A nanobody against a Mollyvirus tail protein, residue by residue

An aspartate sits on a helix of the Mollyvirus tail protein, a negative charge among methionines, a tyrosine and a leucine, with an arginine next door. This mostly helical patch is the site for a 121-residue nanobody. The structures and outcomes described here all come from computation, and none has been measured in an experiment.

The target, which may be one domain of the full protein: MLAVRLPKNLTKKVRALKKLANLNEEFVEENIKAFAEMFYDRLMLHIENQDLGWRPLSTDYLEWKRSEGKSTKIWVKDGVLQKEIKLMRITDENLWFVGIDGTATYPDSDIPVSMIAAVMEYGSPSKGIPARPLFRPSRQEVIKEIKVIIERNNQRFLAKLKKEIG

The starting nanobody: QVQLQESGGGLVQPGGSLRLSCAASGRTSKYYIMSWFRQAPGKEREFVATAYRFSGLTFYADSVQGRFTVSRDNAKNTVYLQMNSLKPEDTAVYYCAISSRGTSLDDVDYWGQGTQVTVSS

Backbone model:
Amino acid sequence: MLAVRLPKNLTKKVRALKKLANLNEEFVEENIKAFAEMFYDRLMLHIENQDLGWRPLSTDYLEWKRSEGKSTKIWVKDGVLQKEIKLMRITDENLWFVGIDGTATYPDSDIPVSMIAAVMEYGSPSKGIPARPLFRPSRQEVIKEIKVIIERNNQRFLAKLKKEIG
Amino acid sequence: QVQLQESGGGLVQPGGSLRLSCAASGRTSKYYIMSWFRQAPGKEREFVATAYRFSGLTFYADSVQGRFTVSRDNAKNTVYLQMNSLKPEDTAVYYCAISSRGTSLDDVDYWGQGTQVTVSS
């Protein structure tokens, strides 16, 4: 390995470049987090407002849910389905998860919550269950909306950059 | 059919603090983004801060980052703006805003009437 003595102002420039790289990584992390948080908010909004044009639940099933004191909202079920939609950071990577952990199960059975969510999202033709997409349309909406947040975060990043090199 | 009522404005000296409140009433369920904007005399209305309903996402204009904190109480449909280390440049009418789509000026569905904040000796 070749060792080279560098001038002091070159060493200062290398330190400045490292600070710029760290600021850029922070900027990317902030935008990934913002996207995940916006996506989570959009999912919850659509569940609350029932505004994605889903095929209604059958009349018999609705009556059964009402007689049991259960929510009649699609994507809620016994409350477990909605509650298992999580926003969390993936510990080993700079990534965020919005969804249902594959290990979550319903309290009264071993049925994975993620399996029920997949049936809700994509339907099950063999069981006559129509698709009631929540995740796919919500993601598309957030992709359109994220531009304002990225622009504001970009302005903050540029202000930090100006201070570091100013 | 949404009404926004701001409160908490007033006169304060530089370095002082104020806490603004904005209570939303009416049919608020689809309006999940609450924001603060401000307008100084002779200037355009500008974004200050926003709070999302479910995730707790907040973000701020560069000029207030680190000095202002937005928070919300979803049970009361109320957003707060804690303003610390106030400067004369913060003097403006502060407006509460509510939206269902995004956080830009064009996305705002309803505005409050505004509350005056004056930072002066």

Residues are numbered sequentially along each chain, without an antibody numbering scheme. The aspartate is the target's Asp41, and the nanobody's CDR2 loop gathers around it, with CDR1 alongside. CDR3 reaches the target's Arg42 and, on another helix, Arg152. Each step makes one replacement in the nanobody and is compared with the reference, the best design so far, which at first is the starting sequence.

Step 1. First comes G56I, in CDR2, and predicted binding worsens. The binder's Gly56 only grazes the target's Asp41, and the isoleucine variant cannot be placed on the target with confidence. So little direct contact is at stake that the cause may lie in the loop itself, since glycine allows backbone shapes that a branched residue resists.

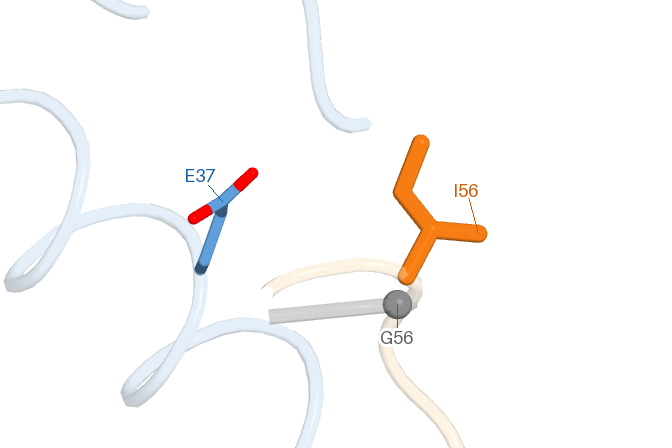
G56I laid onto the earlier design's pose near the target's Glu37, with the old side chain in gray, the new one in orange and target residues in blue. These views use one predicted model apiece and draw its polar contacts as dashes; the text goes by what most predictions agree on, which may be fewer bonds.

Step 2. With Y52K installed in CDR2, the nanobody is predicted to be an inferior binder. Its Tyr52 rests against the target's Met38 and Asp41, whereas the lysine variant finds no reliable binding arrangement. A positive charge near an aspartate sounds attractive, but a thin, flexible chain probably cannot cover the methionine as a ring does.

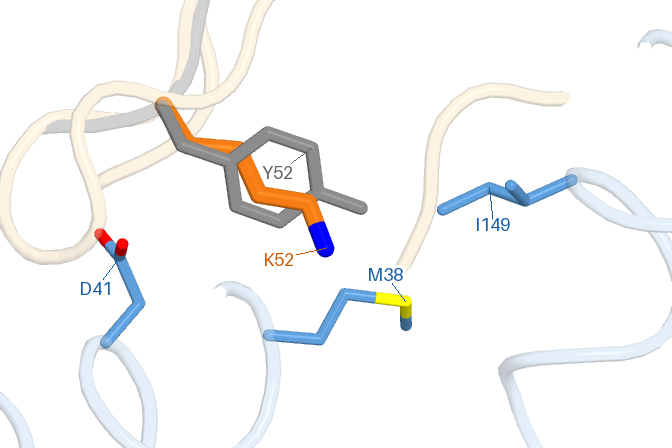
Y52K laid onto the earlier design's pose, with the target's Met38, Asp41 and Ile149.

Step 3. Applied at the same position, Y52I is predicted to be detrimental to binding. Isoleucine offers a nonpolar surface in place of the tyrosine ring that lies on the target's Met38 and Asp41, yet the modelled complex becomes uncertain. Greasiness alone seems insufficient, which suggests that the ring's reach or flat shape matters.

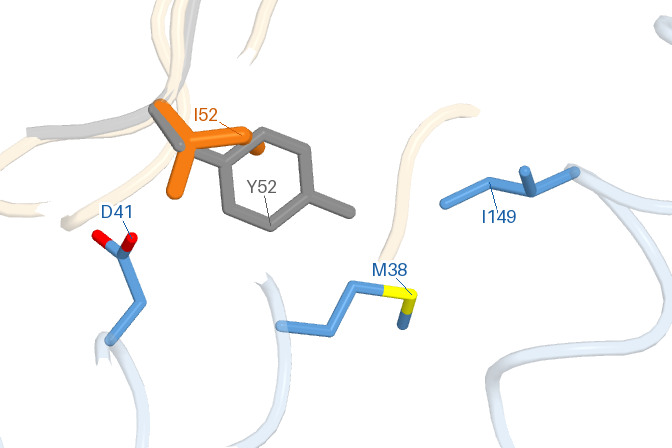
Y52I laid onto the earlier design's pose, beside the target's Met38, Asp41 and Ile149.

Step 4. Next is T103L, in CDR3, and predicted binding holds about level. The binder's Thr103 hydrogen-bonds to the target's Arg152 through both backbone and side chain. Leucine gives that up and leans on the target's Ile149, while the binder's Ser55 loses its hydrogen bond to the backbone of the target's Glu37. The nonpolar contact appears to offset the polar losses, so the reference stays.

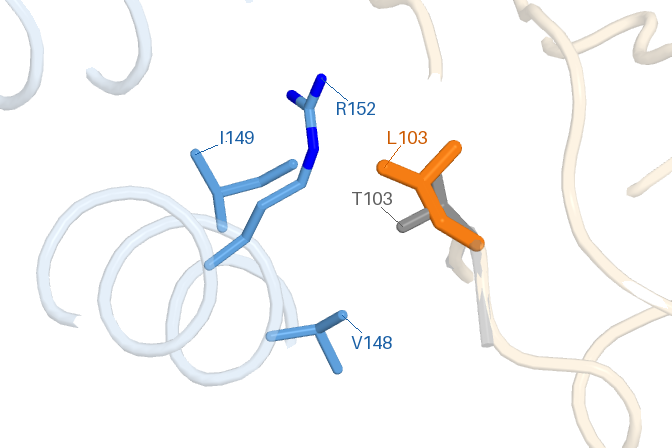
T103L with the target's Val148, Ile149 and Arg152.

Step 5. With F54K in CDR2, the nanobody is expected to bind less well. Its Phe54 nestles among the target's Tyr40, Asp41, Met44 and Leu45, and its backbone hydrogen-bonds to Asp41. The lysine variant has no dependable placement. A charged tip is likely a poor substitute for a ring in such largely nonpolar surroundings.

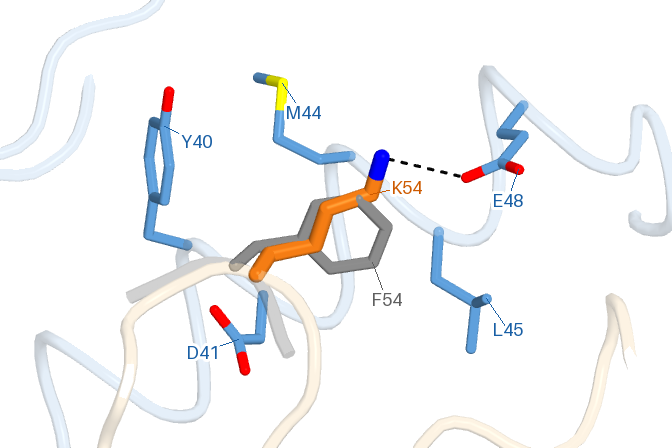
F54K among the target's Tyr40, Asp41, Met44, Leu45 and Glu48.

Step 6. Back at position 52, Y52D is predicted to harm binding. The tyrosine's fit against the target's Met38 and Asp41 gives way to a complex that cannot be modelled confidently. Aspartate could be repelled by Asp41, but positive and nonpolar replacements also fall short, so the simplest shared explanation is the missing aromatic ring.

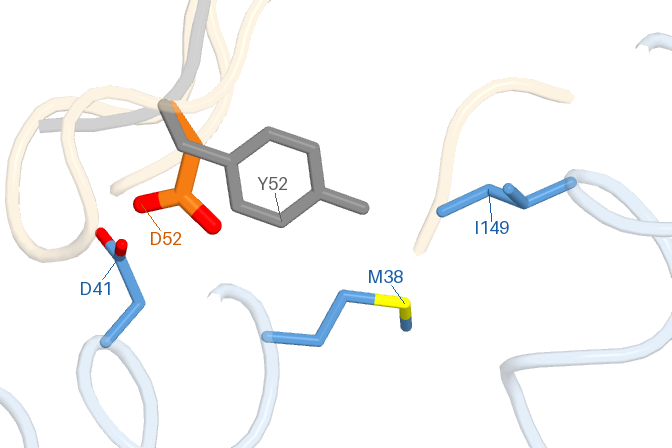
Y52D laid onto the earlier design's pose, near the target's Met38, Asp41 and Ile149.

Step 7. The replacement is S55I, in CDR2, and computed binding worsens. The binder's Ser55 sits against the target's Glu37, hydrogen-bonds to that residue's backbone, and engages Asp41 through both its own backbone and its hydroxyl. With isoleucine, no trustworthy arrangement emerges. Removing the hydroxyl and adding bulk could each disturb this close polar fit.

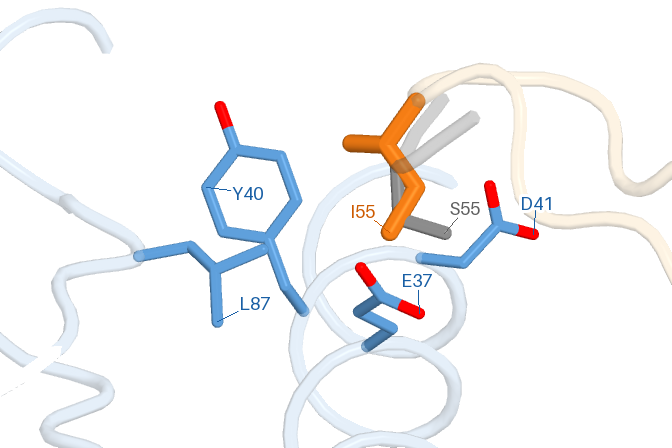
S55I with the target's Glu37, Tyr40, Asp41 and Leu87.

Step 8. With S55G installed, the nanobody is again predicted to be a weaker binder. Glycine has no hydroxyl to offer the target's Glu37 or Asp41, and the variant's position on the target is uncertain. Since glycine adds no bulk, crowding cannot explain both results here, and serine's small polar side chain seems useful in itself.

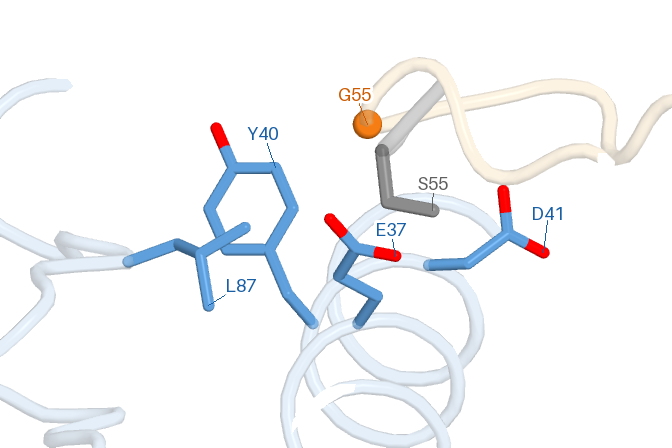
S55G beside the target's Glu37, Tyr40, Asp41 and Leu87.

Step 9. Applied to CDR3, R101M is predicted to be neutral for binding. The binder's Arg101 hydrogen-bonds to the target's Arg42 through its backbone, while methionine merely brushes Arg42 and Glu145. Neither that bond nor the positive charge appears essential, and the reference keeps its arginine.

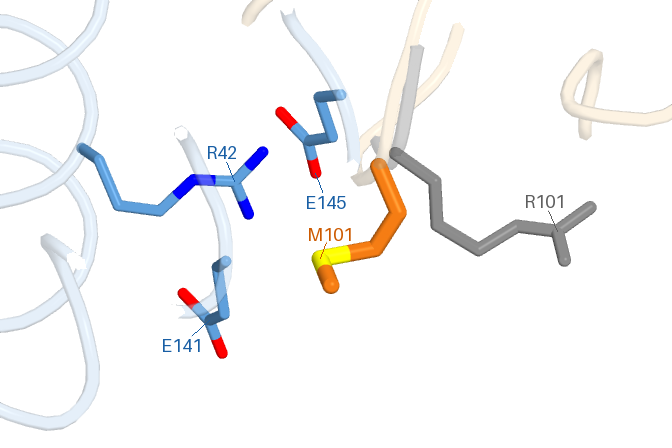
R101M near the target's Arg42, Glu141 and Glu145.

Step 10. Now comes T103S, and predicted binding holds. Serine retains threonine's hydroxyl and its hydrogen bonds to the target's Arg152. Nearby in the binder, the Ser100 backbone gains a hydrogen bond to the target's Arg42 and Ser104 meets Val148, while Ser55 loses its bond to the Glu37 backbone. Threonine's methyl group seems dispensable, but the reference is unchanged.

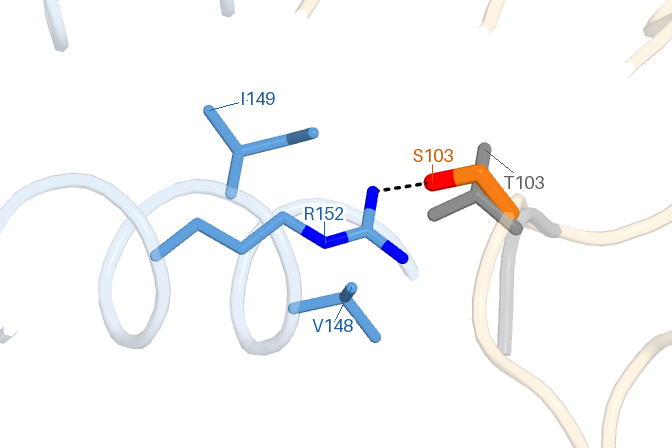
T103S with the target's Val148, Ile149 and Arg152.

Step 11. With T103G, the nanobody is modelled as an inferior binder. Threonine's hydrogen bonds to the target's Arg152 give way to an unresolved binding arrangement. Glycine supplies neither a hydroxyl, as serine does, nor a nonpolar surface, as leucine does, and it may also make CDR3 floppier.

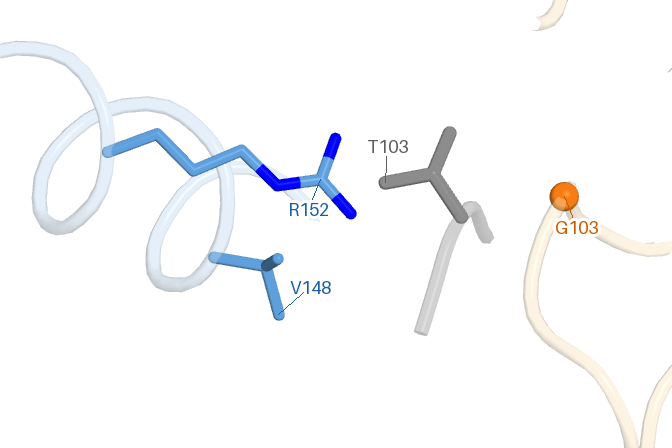
T103G near the target's Val148 and Arg152.

Step 12. Applied at the same position, T103F is predicted to benefit binding. Phenylalanine trades the hydrogen bonds to the target's Arg152 for contact with Ile149, and the binder's Ser55 lets go of the Glu37 backbone. Leucine makes the same trade and only breaks even, so the contacts alone do not explain the gain, though a broad ring may cover Ile149 better. T103F is carried forward in the new reference.

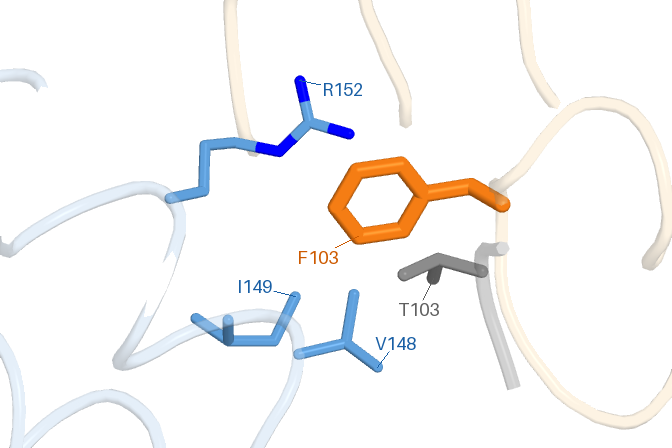
T103F with the target's Val148, Ile149 and Arg152.

Step 13. Next is F54R, and predicted binding worsens sharply. Phenylalanine's seat among the target's Tyr40, Asp41, Met44 and Leu45 is replaced by a complex too uncertain to interpret. Together with the lysine result, this suggests that the spot needs nonpolar ring packing more than a positive charge, despite the acidic residues nearby.

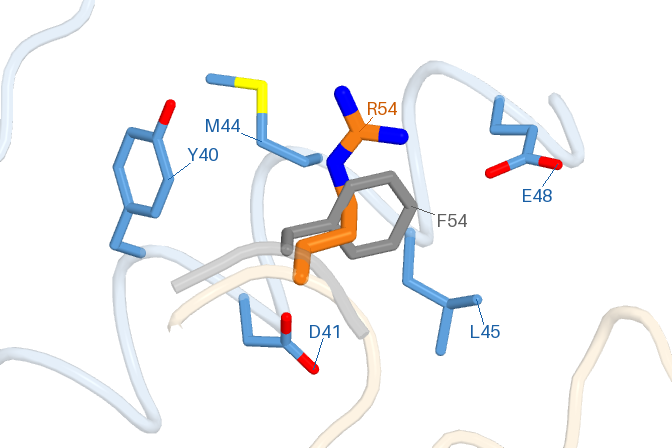
F54R among the target's Tyr40, Asp41, Met44, Leu45 and Glu48.

Step 14. With K30R installed in CDR1, the nanobody is predicted to be an equivalent binder. Lysine and arginine both just skim the target's Leu45 and Asn49. Exchanging one long positive side chain for another at the rim changes little, and the reference keeps Lys30.

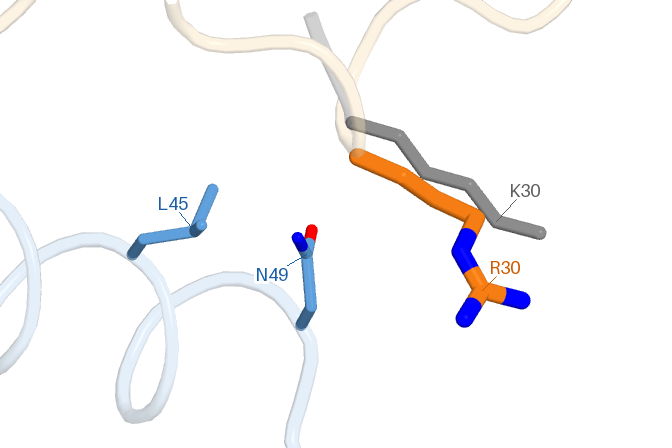
K30R near the target's Leu45 and Asn49.

Step 15. Applied to CDR1, Y32N is predicted to be strongly beneficial. In the reference, the binder's Tyr32 lies against the target's Asp41 and Leu45 and hydrogen-bonds to Arg42. Asparagine stays in contact with Asp41 and Leu45 but hydrogen-bonds to Asp41 instead, and the binder's Ser55 regains its bond to the Glu37 backbone. A compact amide is a natural partner for a carboxylate, and may let the neighboring CDR2 settle more closely. The new reference carries Y32N along with T103F.

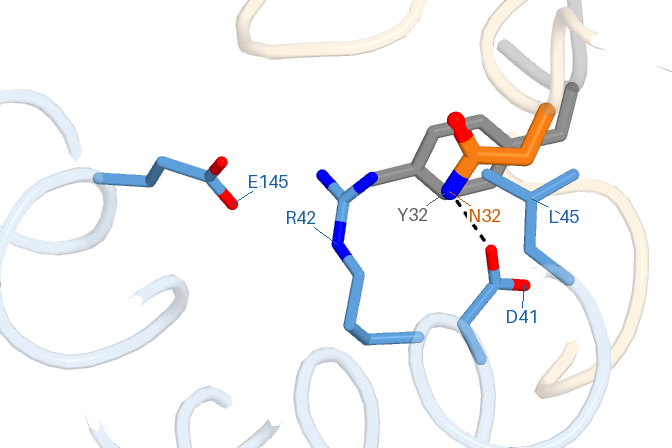
Y32N with the target's Asp41, Arg42, Leu45 and Glu145.

Step 16. The following replacement is N32R, and computed binding falls steeply. Arginine still touches the target's Asp41 and Leu45, and adds contact with Arg42, a hydrogen bond to the Met38 backbone and a salt bridge with Glu145. However, it loses asparagine's hydrogen bond to Asp41 and brings a positive charge close to Arg42. That loss and the likely repulsion appear to outweigh the additions, so a longer list of contacts can mislead.

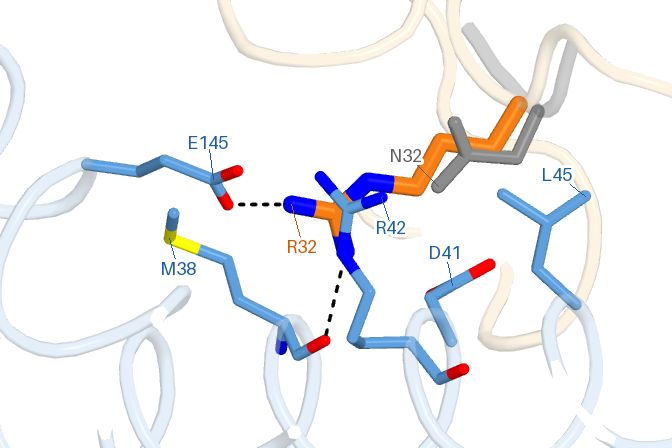
N32R among the target's Met38, Asp41, Arg42, Leu45 and Glu145.

Step 17. With Y31F in CDR1, the nanobody is expected to bind about as well as the reference. Either ring makes only glancing contact with the target's Leu45, so the tyrosine hydroxyl seems to contribute little. The replacement is not kept.

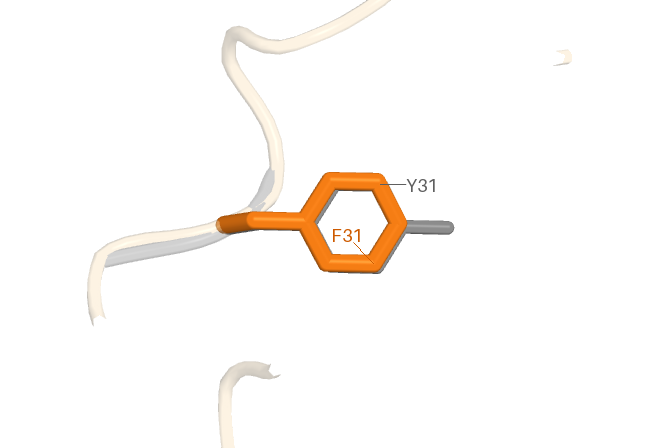
Y31F, with no target residue close enough to be drawn.

Step 18. Applied again, now alongside Asn32 and Phe103, S55I is predicted to be detrimental. This time the complex can be read: isoleucine touches the target's Glu37, Tyr40 and Leu87, but serine's hydrogen bonds to Glu37 and Asp41 are gone. The binder's Asn32 also loses its packing against Asp41, and Phe54 its contact with Tyr40. The larger side chain seems to gain its own contacts at its neighbors' expense.

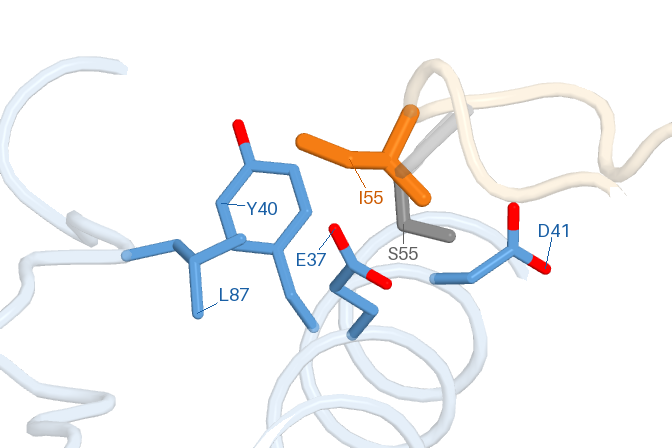
S55I in the later design, with the target's Glu37, Tyr40, Asp41 and Leu87.

The best design overall is the reference from step 15, carrying Y32N and T103F. It is predicted to bind far better than the starting nanobody, although confidence in its modelled interface is only moderate.

Its sequence: QVQLQESGGGLVQPGGSLRLSCAASGRTSKYNIMSWFRQAPGKEREFVATAYRFSGLTFYADSVQGRFTVSRDNAKNTVYLQMNSLKPEDTAVYYCAISSRGFSLDDVDYWGQGTQVTVSS

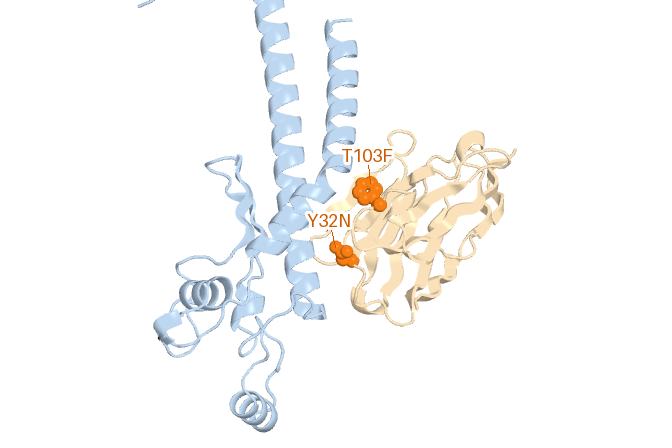
The whole final complex, with the target in pale blue, the binder in pale orange and the side chains changed by Y32N and T103F as orange spheres.

The predictions favor a binder built around the target's Asp41, with neutral polar groups for the aspartate and rings for its nonpolar neighbors. In the nanobody, that means a compact amide at position 32 and serine at 55, along with backbone hydrogen bonds to Asp41 from positions 53 to 55. It also means tyrosine at 52 over the target's Met38, phenylalanine at 54 among Tyr40, Met44 and Leu45, and glycine at 56. On the other helix, phenylalanine at 103 against the target's Ile149 does best of the residues tried.

The final model also shows salt bridges from the binder's Arg53 to the target's Glu48 and from the binder's Asp62 to the target's Arg156, though no step tests them. Binder positions 30, 31 and 101 tolerate the replacements tried. The predictions argue against charge in place of the CDR2 rings, isoleucine at 52, 55 or 56, glycine at 55 or 103, and a long positive side chain at 32, close to the target's Arg42.